# Nanobody substitutions against a bacterial lipocalin

The target is a lipocalin from *Owenweeksia hongkongensis*. The site lies mainly on its β-strands, with a few loop and helix residues nearby.

Target sequence: MEHSSILNKILTALGSLMLLMGCSVNQPLETAKDVSLEKYQGVWYDIAHLPQKLQDDCRCVTAEYTLKDGFVEVFNTCYNKESGQVSTITGKATTSTESGDNSQLQVQFFWPFKGDYYIIKIEPNYSYAMVGAPDRESLWILCREPQPAAVKLKEYLNLAEELGFNTSNLVYTDQSCYNAKELK

Starting nanobody (VHH, 124 residues): QVQLVESVGGLVQPGDSLRLSCAASGPPELVRVMAWFRQVPGKEREFVSHIIGDRLTFYADSVEGRFTISRDSAKRTVYLQMNTLAPEDTAAYYCAAEGKSGRDLNNPDSYDSWGQGTLVTVSS

In silico complex, binder last:
Amino acid sequence: MEHSSILNKILTALGSLMLLMGCSVNQPLETAKDVSLEKYQGVWYDIAHLPQKLQDDCRCVTAEYTLKDGFVEVFNTCYNKESGQVSTITGKATTSTESGDNSQLQVQFFWPFKGDYYIIKIEPNYSYAMVGAPDRESLWILCREPQPAAVKLKEYLNLAEELGFNTSNLVYTDQSCYNAKELK
Amino acid sequence: QVQLVESVGGLVQPGDSLRLSCAASGPPELVRVMAWFRQVPGKEREFVSHIIGDRLTFYADSVEGRFTISRDSAKRTVYLQMNTLAPEDTAAYYCAAEGKSGRDLNNPDSYDSWGQGTLVTVSS
């Protein structure tokens, strides 16, 4: 029952156990406590993120969150590096649990697909946030300003690495469109 | 349903300034993205500027640094401040709203609602 039985169960249910082993191999992802979705509202600038197909060719990236009755409306913008086009996408974020834990959401842009949106860290004044998924394949560092303070960015990068995210793969978003002088 | 009403344009001299406004009616979510386009007769509508929410602004290269798009605090009126006008800025100016999700906001086809247009003439 011990060693060989465990191996056989793993091999027989490889697809299902691979999903379960994936969950059990990764440490649970701790999230921020007492998150206020009301305070989370408004515009956030994407400072850095792990590679995402929807963001491959984006610069000047923002996410705007609006609290609605029963969900958070997600409104993302992207300035395409290659074409110069600006595009938008709308999604909905809902809590993953009945308990109303505002730090653990799922975001849906296209039915029926949902992505995990865990608020890992949030500053007391809601000026910086770290968002990711429990599998550590998705991560965003968000700021209320287009250019982060270097000390704060380093603090967030160190935390991401400590939590098991691959910080060497981070993409740093060019937010120069939103610099005050360049925008005017 | 969204209705858009542009201010009256004008005839100005090169180097002059002119401010256009666009008053919008309708649900706030349908006017989150608003834009200005312009059209010279016989040509396609050309992107000028757009604003997303109350401060995310973008400009065509031909107007950047000269034109400024803005929105009032109630987000019901969008403005286009046009400085250092030149004869090549002569066109019918249109405001537009209701950008379609997942679409290029510099493309006129991405907008569902349009104003009637207003003529700006910069004499040569």
């Amino acid at each position: 029952m011990e060693h060989s039985s465990i191996l056989n169960k793993i091999l027989t249910a490889l697809g299902s156990l691979m999903l379960l082993m994936g969950c059990s191999v990764n440490q649970p992802l701790e999230t921020a406590k007492d998150v206020s979705l009301e305070k989370y509202q408004g515009v956030w600038y994407d400072i850095a993120h792990l590679p995402q197909k929807l963001q491959d060719d984006c610069r000047c990236v923002t996410a705007e969150y609006t609290l609605k009755d029963g969900f958070v409306e997600v409104f993302n913008t992207c300035y395409n590096k290659e074409s110069g086009q600006v595009s938008t996408i709308t999604g909905k974020a809902t809590t993953s649990t009945e308990s109303g834990d505002n730090s653990q959401l799922q975001v849906q842009f296209f039915w029926p697909f949902k992505g995990d949106y865990y608020i890992i860290k949030i500053e007391p004044n809601y000026s910086y946030a770290m968002v990711g998924a429990p599998d550590r394949e998705s991560l965003w560092i968000l700021c209320r300003e287009p250019q982060p303070a270097a000390v704060k960015l380093k603090e967030y990068l160190n935390l991401a690495e400590e939590l098991g995210f691959n910080t060497s793969n981070l993409v740093y978003t060019d937010q120069s469109c939103y610099n005050a002088k360049e925008l005017k | 349903q969204v209705q858009l009403v542009e201010s009256v344009g004008g005839l100005v001299q090169p180097g002059d300034s002119l401010r256009l406004s666009c008053a919008a009616s309708g649900p706030p979510e349908l006017v989150r993205v608003m834009a200005w386009f312009r059209q010279v007769p016989g040509k396609e509508r050309e992107f000028v500027s757009h604003i997303i929410g109350d401060r995310l602004t973008f400009y065509a290269d031909s107007v950047e640094g000269r034109f400024t798009i803005s929105r009032d605090s109630a987000k019901r009126t969008v403005y286009l401040q046009m400085n250092t006008l030149a004869p090549e800025d002569t066109a019918a100016y249109y405001c537009a709203a209701e950008g379609k999700s997942g679409r290029d906001l510099n493309n006129p086809d991405s907008y569902d609602s349009w104003g009637q247009g207003t003529l700006v003439t910069v004499s040569s």

All structures and outcomes here are a model's predictions, not experimental measurements. Substitutions are always in the binder, and numbering runs sequentially along each chain rather than by an antibody scheme. The starting design, which the model cannot place reliably on the target, is the first lead.

## D104N

D104 sits in CDR3, and its contacts are unknown without a dependable pose. The D104N variant probably binds the target better and becomes the current lead. N104 grazes target Q85. So light a contact explains little, though removing the negative charge may help CDR3 settle.

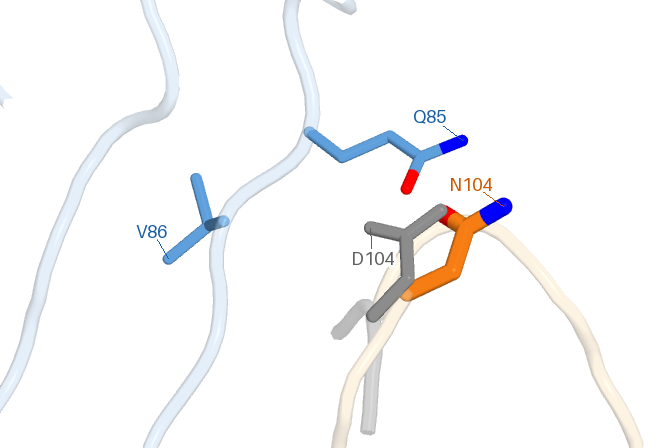
D104N near target Q85 and V86, with the old side chain gray, the new one orange and target residues blue. Each close-up shows one of several predicted models, with close polar atoms joined by dashes; the text follows the consensus of the predictions, so the two can differ.

## R32G+T57P+G102A

In CDR1, R32 forms a salt bridge with target E73 and rests on F75. T57 in CDR2 has no steady contact, and G102 in CDR3 brushes target V86 and S87. This variant is predicted to be a much weaker binder than the current lead. Its placement is uncertain. Losing the arginine is a plausible cause, but proline could also distort CDR2.

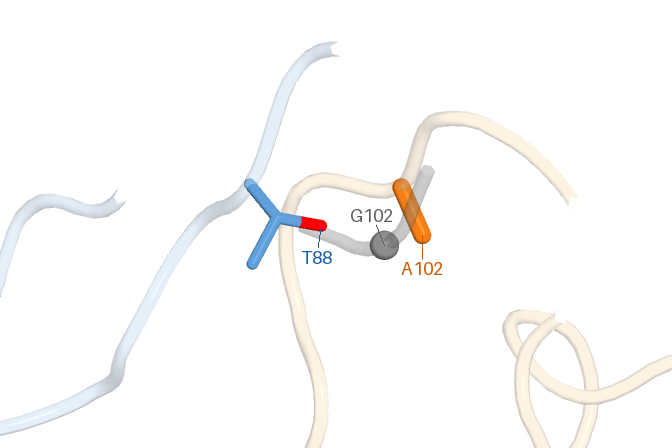
G102A beside target T88.

## S101T

S101 in CDR3 lightly touches target T88. The modelled outcome of S101T is a loss of binding, so the lead stays. No reliable pose emerges, and the contacts do not explain why an added methyl group hurts here.

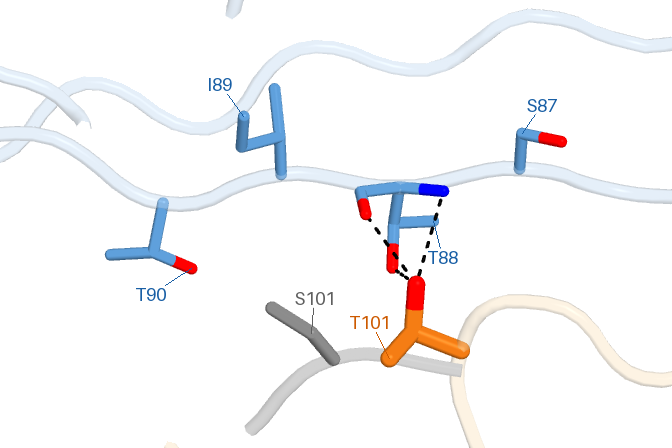
S101T with target S87, T88, I89 and T90.

## R55P+L56D+F58L

In CDR2, R55 has no steady partner, L56 lies against target T77 and Y178, and F58 against target Y79. The variant is expected to fall far short of the current lead. The model cannot settle on a pose. Aspartate may put charge where a nonpolar group fits better, though the other substitutions could share the blame.

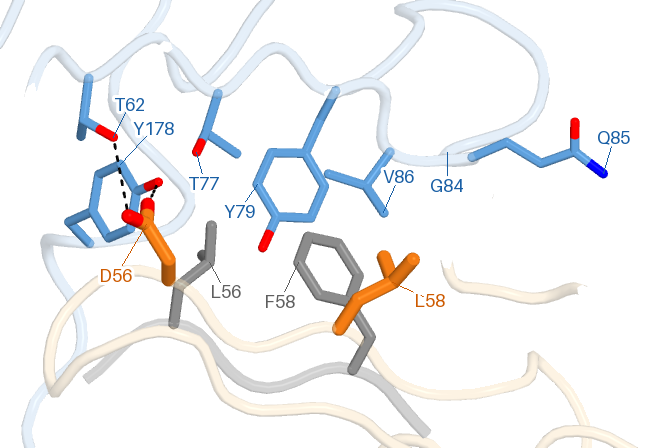
L56D and F58L near target T77, Y79, V86 and Y178.

## L56N+T57S+S101T

L56 contacts target T77 and Y178, T57 has no lasting partner, and S101 skims target T88. In this variant, the binder's predicted hold is much weaker, and the lead stands. The pose is again unresolved. A polar residue at 56 may be unsuitable, but S101T is already unfavorable alone in this background.

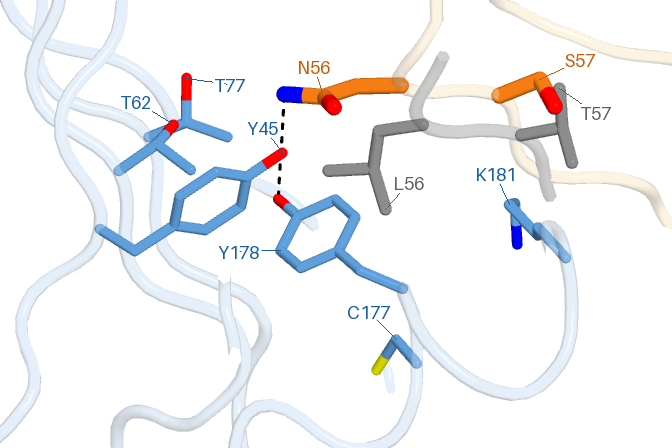
L56N and T57S near target T62, T77, C177 and Y178.

## I52L+R55G+N104Y

I52 in CDR2 sits against target F75 and V86, R55 has no steady contact, and N104 grazes target Q85. In silico, affinity is on par with the current lead, which is retained.

The pose shifts. L52 keeps only target V86, G55 stays unengaged, and Y104 hydrogen-bonds to target N80 while lying along Q85 and S87. Binder E29 gains a salt bridge with target K68, and binder V33 and H50 meet target F75 and V86, respectively. New contacts need not add up to a predicted gain.

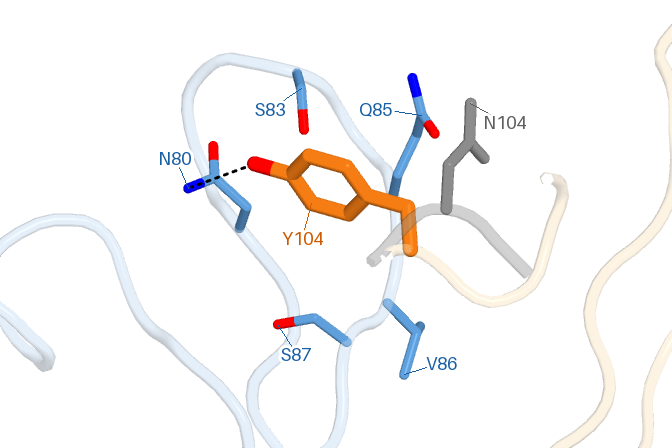
N104Y with target N80, Q85 and S87.

## R32H+F58L+L105R

R32 engages target E73 and F75, F58 leans on target Y79, and L105 in CDR3 covers target V86. This variant probably binds far worse and is set aside. It has no trustworthy pose. Histidine lacks arginine's reach and dependable charge, and R105 brings charge to a nonpolar contact, but the effects cannot be separated.

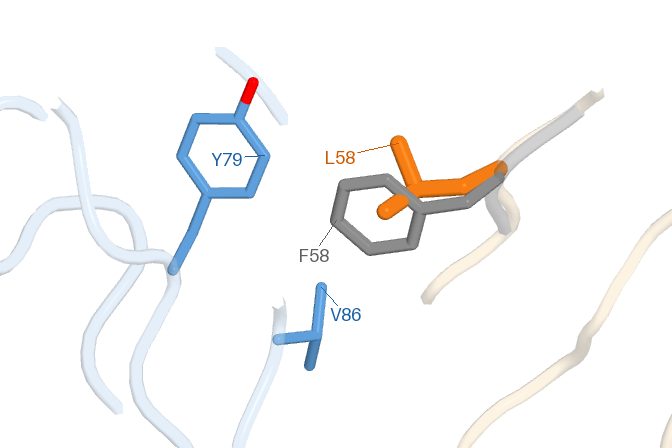
F58L near target Y79 and V86, with the variant laid onto the earlier design's pose.

## R103N

R103 in CDR3 makes glancing contact with target Q85 and V86. The R103N variant is predicted to be a weaker binder than the current lead and is dropped. Its placement is unclear, and such faint original contacts do not account for the loss.

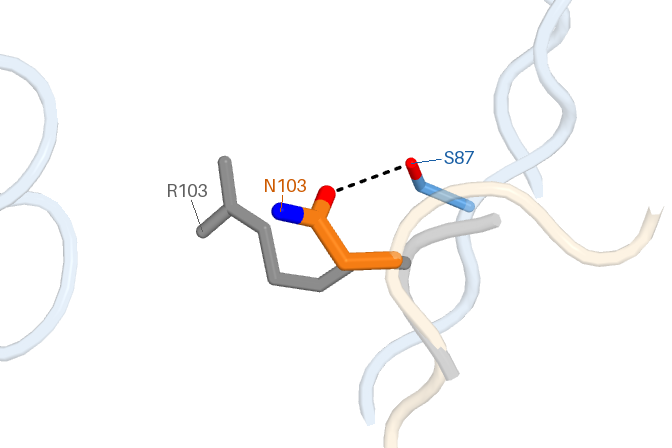
R103N beside target S87.

## F58K

The ring of F58 rests on target Y79. The computed outcome of F58K is a large gain in binding, making this the current lead.

K58 hydrogen-bonds to the backbone of target G84. Binder E29 gains a salt bridge with target K68, and binder R32 adds a salt bridge with target E64 and a hydrogen bond to T66. Binder I52 loses target F75. Lysine's long chain and terminal amine can reach a backbone carbonyl, a bond phenylalanine cannot offer, and this may steady the whole interface.

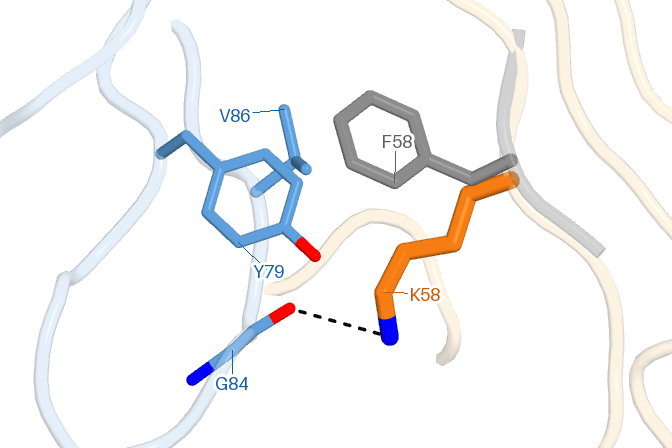
F58K with target Y79, G84 and V86.

## L105P

In the current lead, L105 meets target V86 through both its side chain and a backbone-to-backbone hydrogen bond. Given L105P, the variant is expected to bind far less well and is not kept. No clear pose remains. Proline has no amide hydrogen and restricts the backbone, either of which could disrupt this pairing.

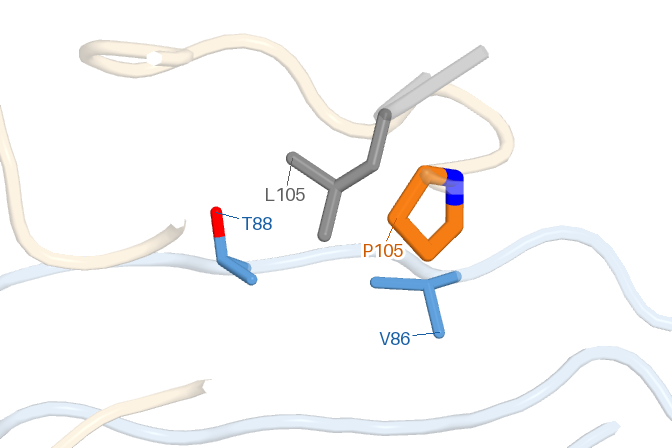
L105P near target V86 and T88.

## L105I

Isoleucine replaces the same leucine that pairs with target V86. The binder's modelled hold is much weaker, so L105 stays.

I105 still touches target V86, but the backbone bond disappears and the pose shifts. Binder I52 regains target F75, while binder R32 loses its bond to target T66 and binder R55 loses target V43 and T62. Branching next to the backbone may spoil the fit, suggesting that hydrophobicity alone is insufficient.

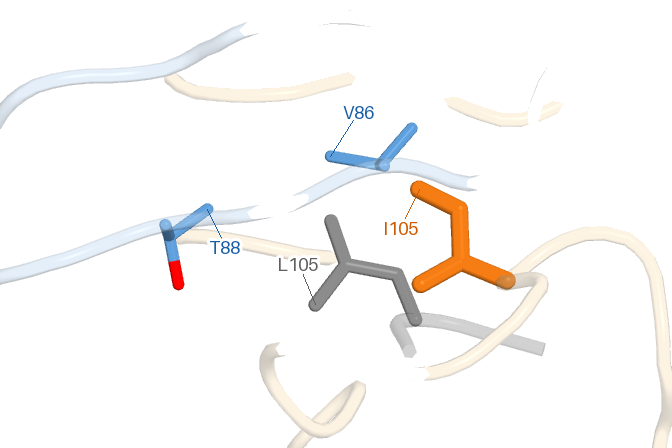
L105I near target V86 and T88.

## S101L

S101 now hydrogen-bonds to the backbone of target T90. In silico, the S101L variant's affinity declines sharply, and the lead is unchanged. The pose becomes uncertain. Leucine lacks the hydroxyl and may be too bulky this close to the strand.

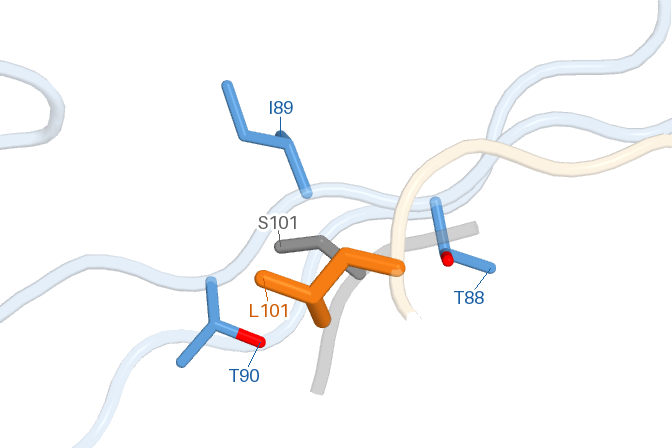
S101L with target T88, I89 and T90.

## K58R+S101P+L105I

K58, S101 and L105 hydrogen-bond to the backbones of target G84, T90 and V86, respectively. The variant probably binds far worse and is discarded. The model finds no dependable placement. L105I alone gives a large predicted loss, so little can be inferred about K58R or S101P.

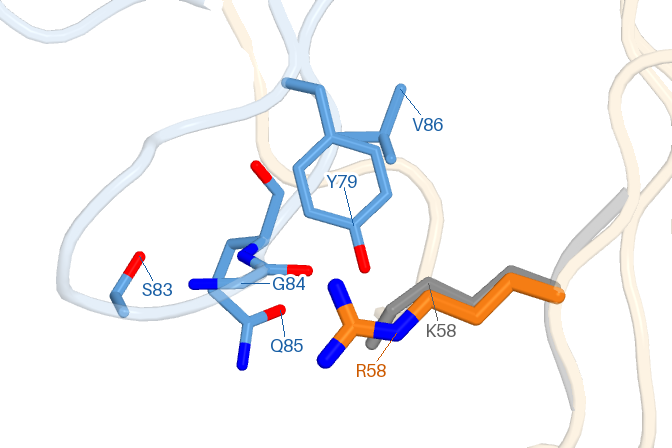
K58R near target Y79, G84 and V86, with the variant laid onto the earlier design's pose.

## I52V+S101T+G102A

I52 rests on target T77, and S101 bonds to the backbone of target T90. The G102 backbone hydrogen-bonds to the backbone and side chain of target T88. This variant is predicted to be a stronger binder and takes over as the current lead.

V52 touches target F75 as well as T77. T101 keeps the backbone bond, adds a bond to the side chain of target T90 and nestles against I89. A102 preserves the bonds to target T88. The backbone of binder K100 also bonds to that residue, while binder R32 loses target E64.

Threonine keeps a hydroxyl and adds nonpolar surface, which may suit this strand. No substitution is isolated, however, and the earlier loss with S101T suggests its effect depends on context.

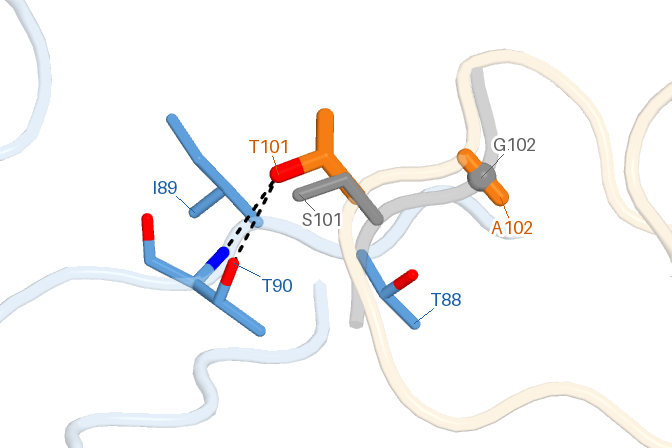
S101T and G102A along target T88, I89 and T90.

## D54S

D54 in CDR2 has no steady target contact. The predicted outcome of D54S is no real change in binding, and the lead is kept. S54 is likewise unengaged. Binder R55 trades target V43 and T62 for a hydrogen bond to Y45, apparently an even exchange.

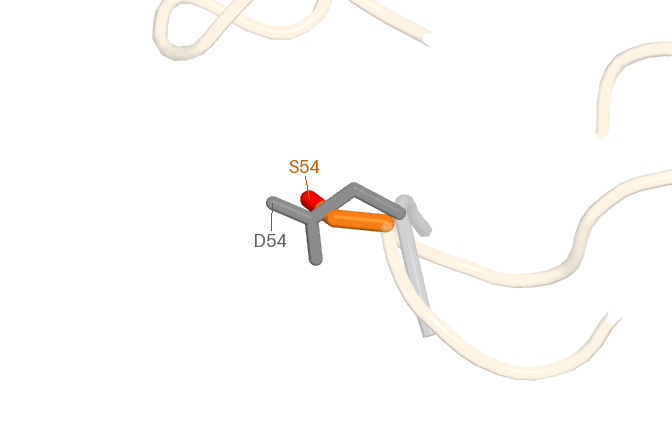
D54S, with no target residue close enough to be drawn.

## E29D+G53S+D54S

E29 in CDR1 forms a salt bridge with target K68, while G53 and D54 in CDR2 have no steady partners. The variant is expected to surpass the current lead in binding and replaces it.

D29 keeps the salt bridge, though it lies near the like charge of target E73. S53 hydrogen-bonds to target E64. S54 fits against target T62 and Y178, bonding to Y178 and, through its backbone, to Y45. Binder L56 gains target Y79, and binder K100 forms a salt bridge with target E73. Binder R55 loses target V43, T62 and Y178.

Small hydroxyl side chains may let CDR2 sit closer. Since D54S alone makes no real difference, the gain appears to need at least one of its companions.

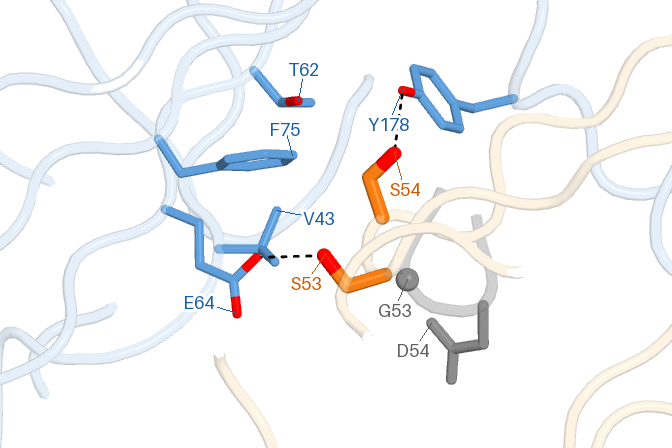
D54S and G53S near target T62, E64 and Y178, with the old binder laid onto the new pose.

## D29S+R32N+N104S

D29 pairs with target K68 near E73, R32 engages target T66, E73 and F75, and N104 lies against target Q85. The binder's predicted hold is far weaker, and the variant is dropped. No pose is well defined. Removing the charges behind CDR1's salt bridges is a likely cause, though N104S may contribute.

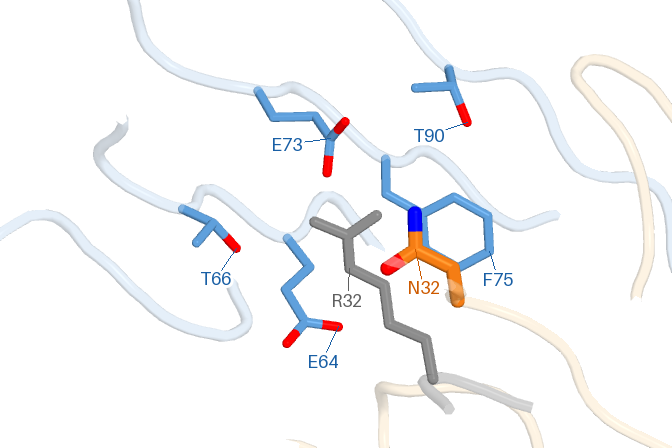
R32N near target T66, E73 and F75.

## L105D

L105 still contacts target V86 through its side chain and backbone. In silico, affinity falls steeply with L105D, so the lead holds. The model cannot place this variant reliably. Aspartate probably suits the nonpolar valine poorly, and its short side chain cannot reproduce leucine's fit.

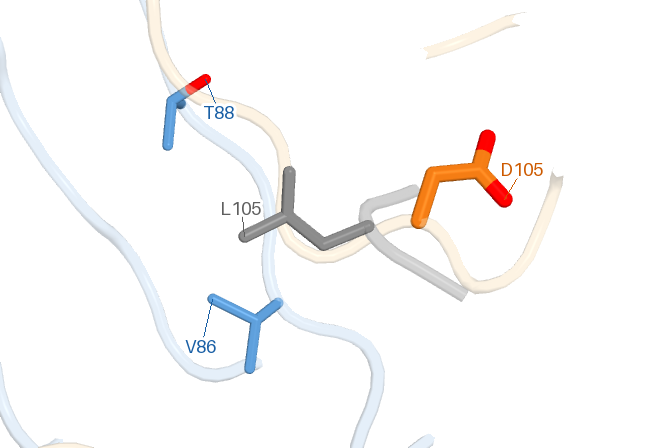
L105D near target V86 and T88, with the variant laid onto the earlier design's pose.

## What this target wants from a binder

The best design overall carries E29D+I52V+G53S+D54S+F58K+S101T+G102A+D104N. It is predicted to bind far better than the start, with a confidently modelled interface.

Final sequence: QVQLVESVGGLVQPGDSLRLSCAASGPPDLVRVMAWFRQVPGKEREFVSHIVSSRLTKYADSVEGRFTISRDSAKRTVYLQMNTLAPEDTAAYYCAAEGKTARNLNNPDSYDSWGQGTLVTVSS

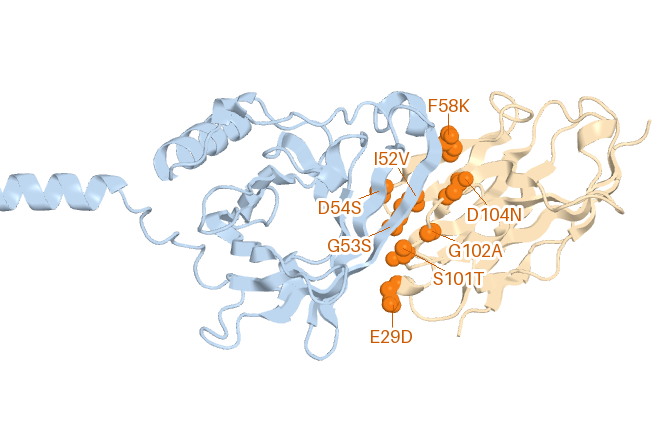
The final complex, with the target pale blue, the binder pale orange and side chains that differ from the start as orange spheres.

The predictions favor a CDR3 that hydrogen-bonds along the target strand from V86 to T90. That means leucine at binder position 105, a small residue at 102, a small hydroxyl-bearing one at 101, and asparagine over aspartate at 104.

In CDR2, the clearest preference is lysine at 58, reaching the backbone of target G84. Nonpolar V52 and L56 meet target T77 and the Y79–Y178 patch, respectively, and binder H50 rests on target V86. Serines at 53 and 54 supply bonds to target E64, Y45 and Y178, though their benefit appears only in a combined variant.

Complementary charges complete the modelled interface: binder D29 faces target K68, and binder R32 and K100 face target E73.

The predictions disfavor proline, isoleucine or aspartate at 105, leucine at 101 and asparagine at 103. With less certainty, because these substitutions come only in combinations, they also argue against replacing R32 or making position 56 polar.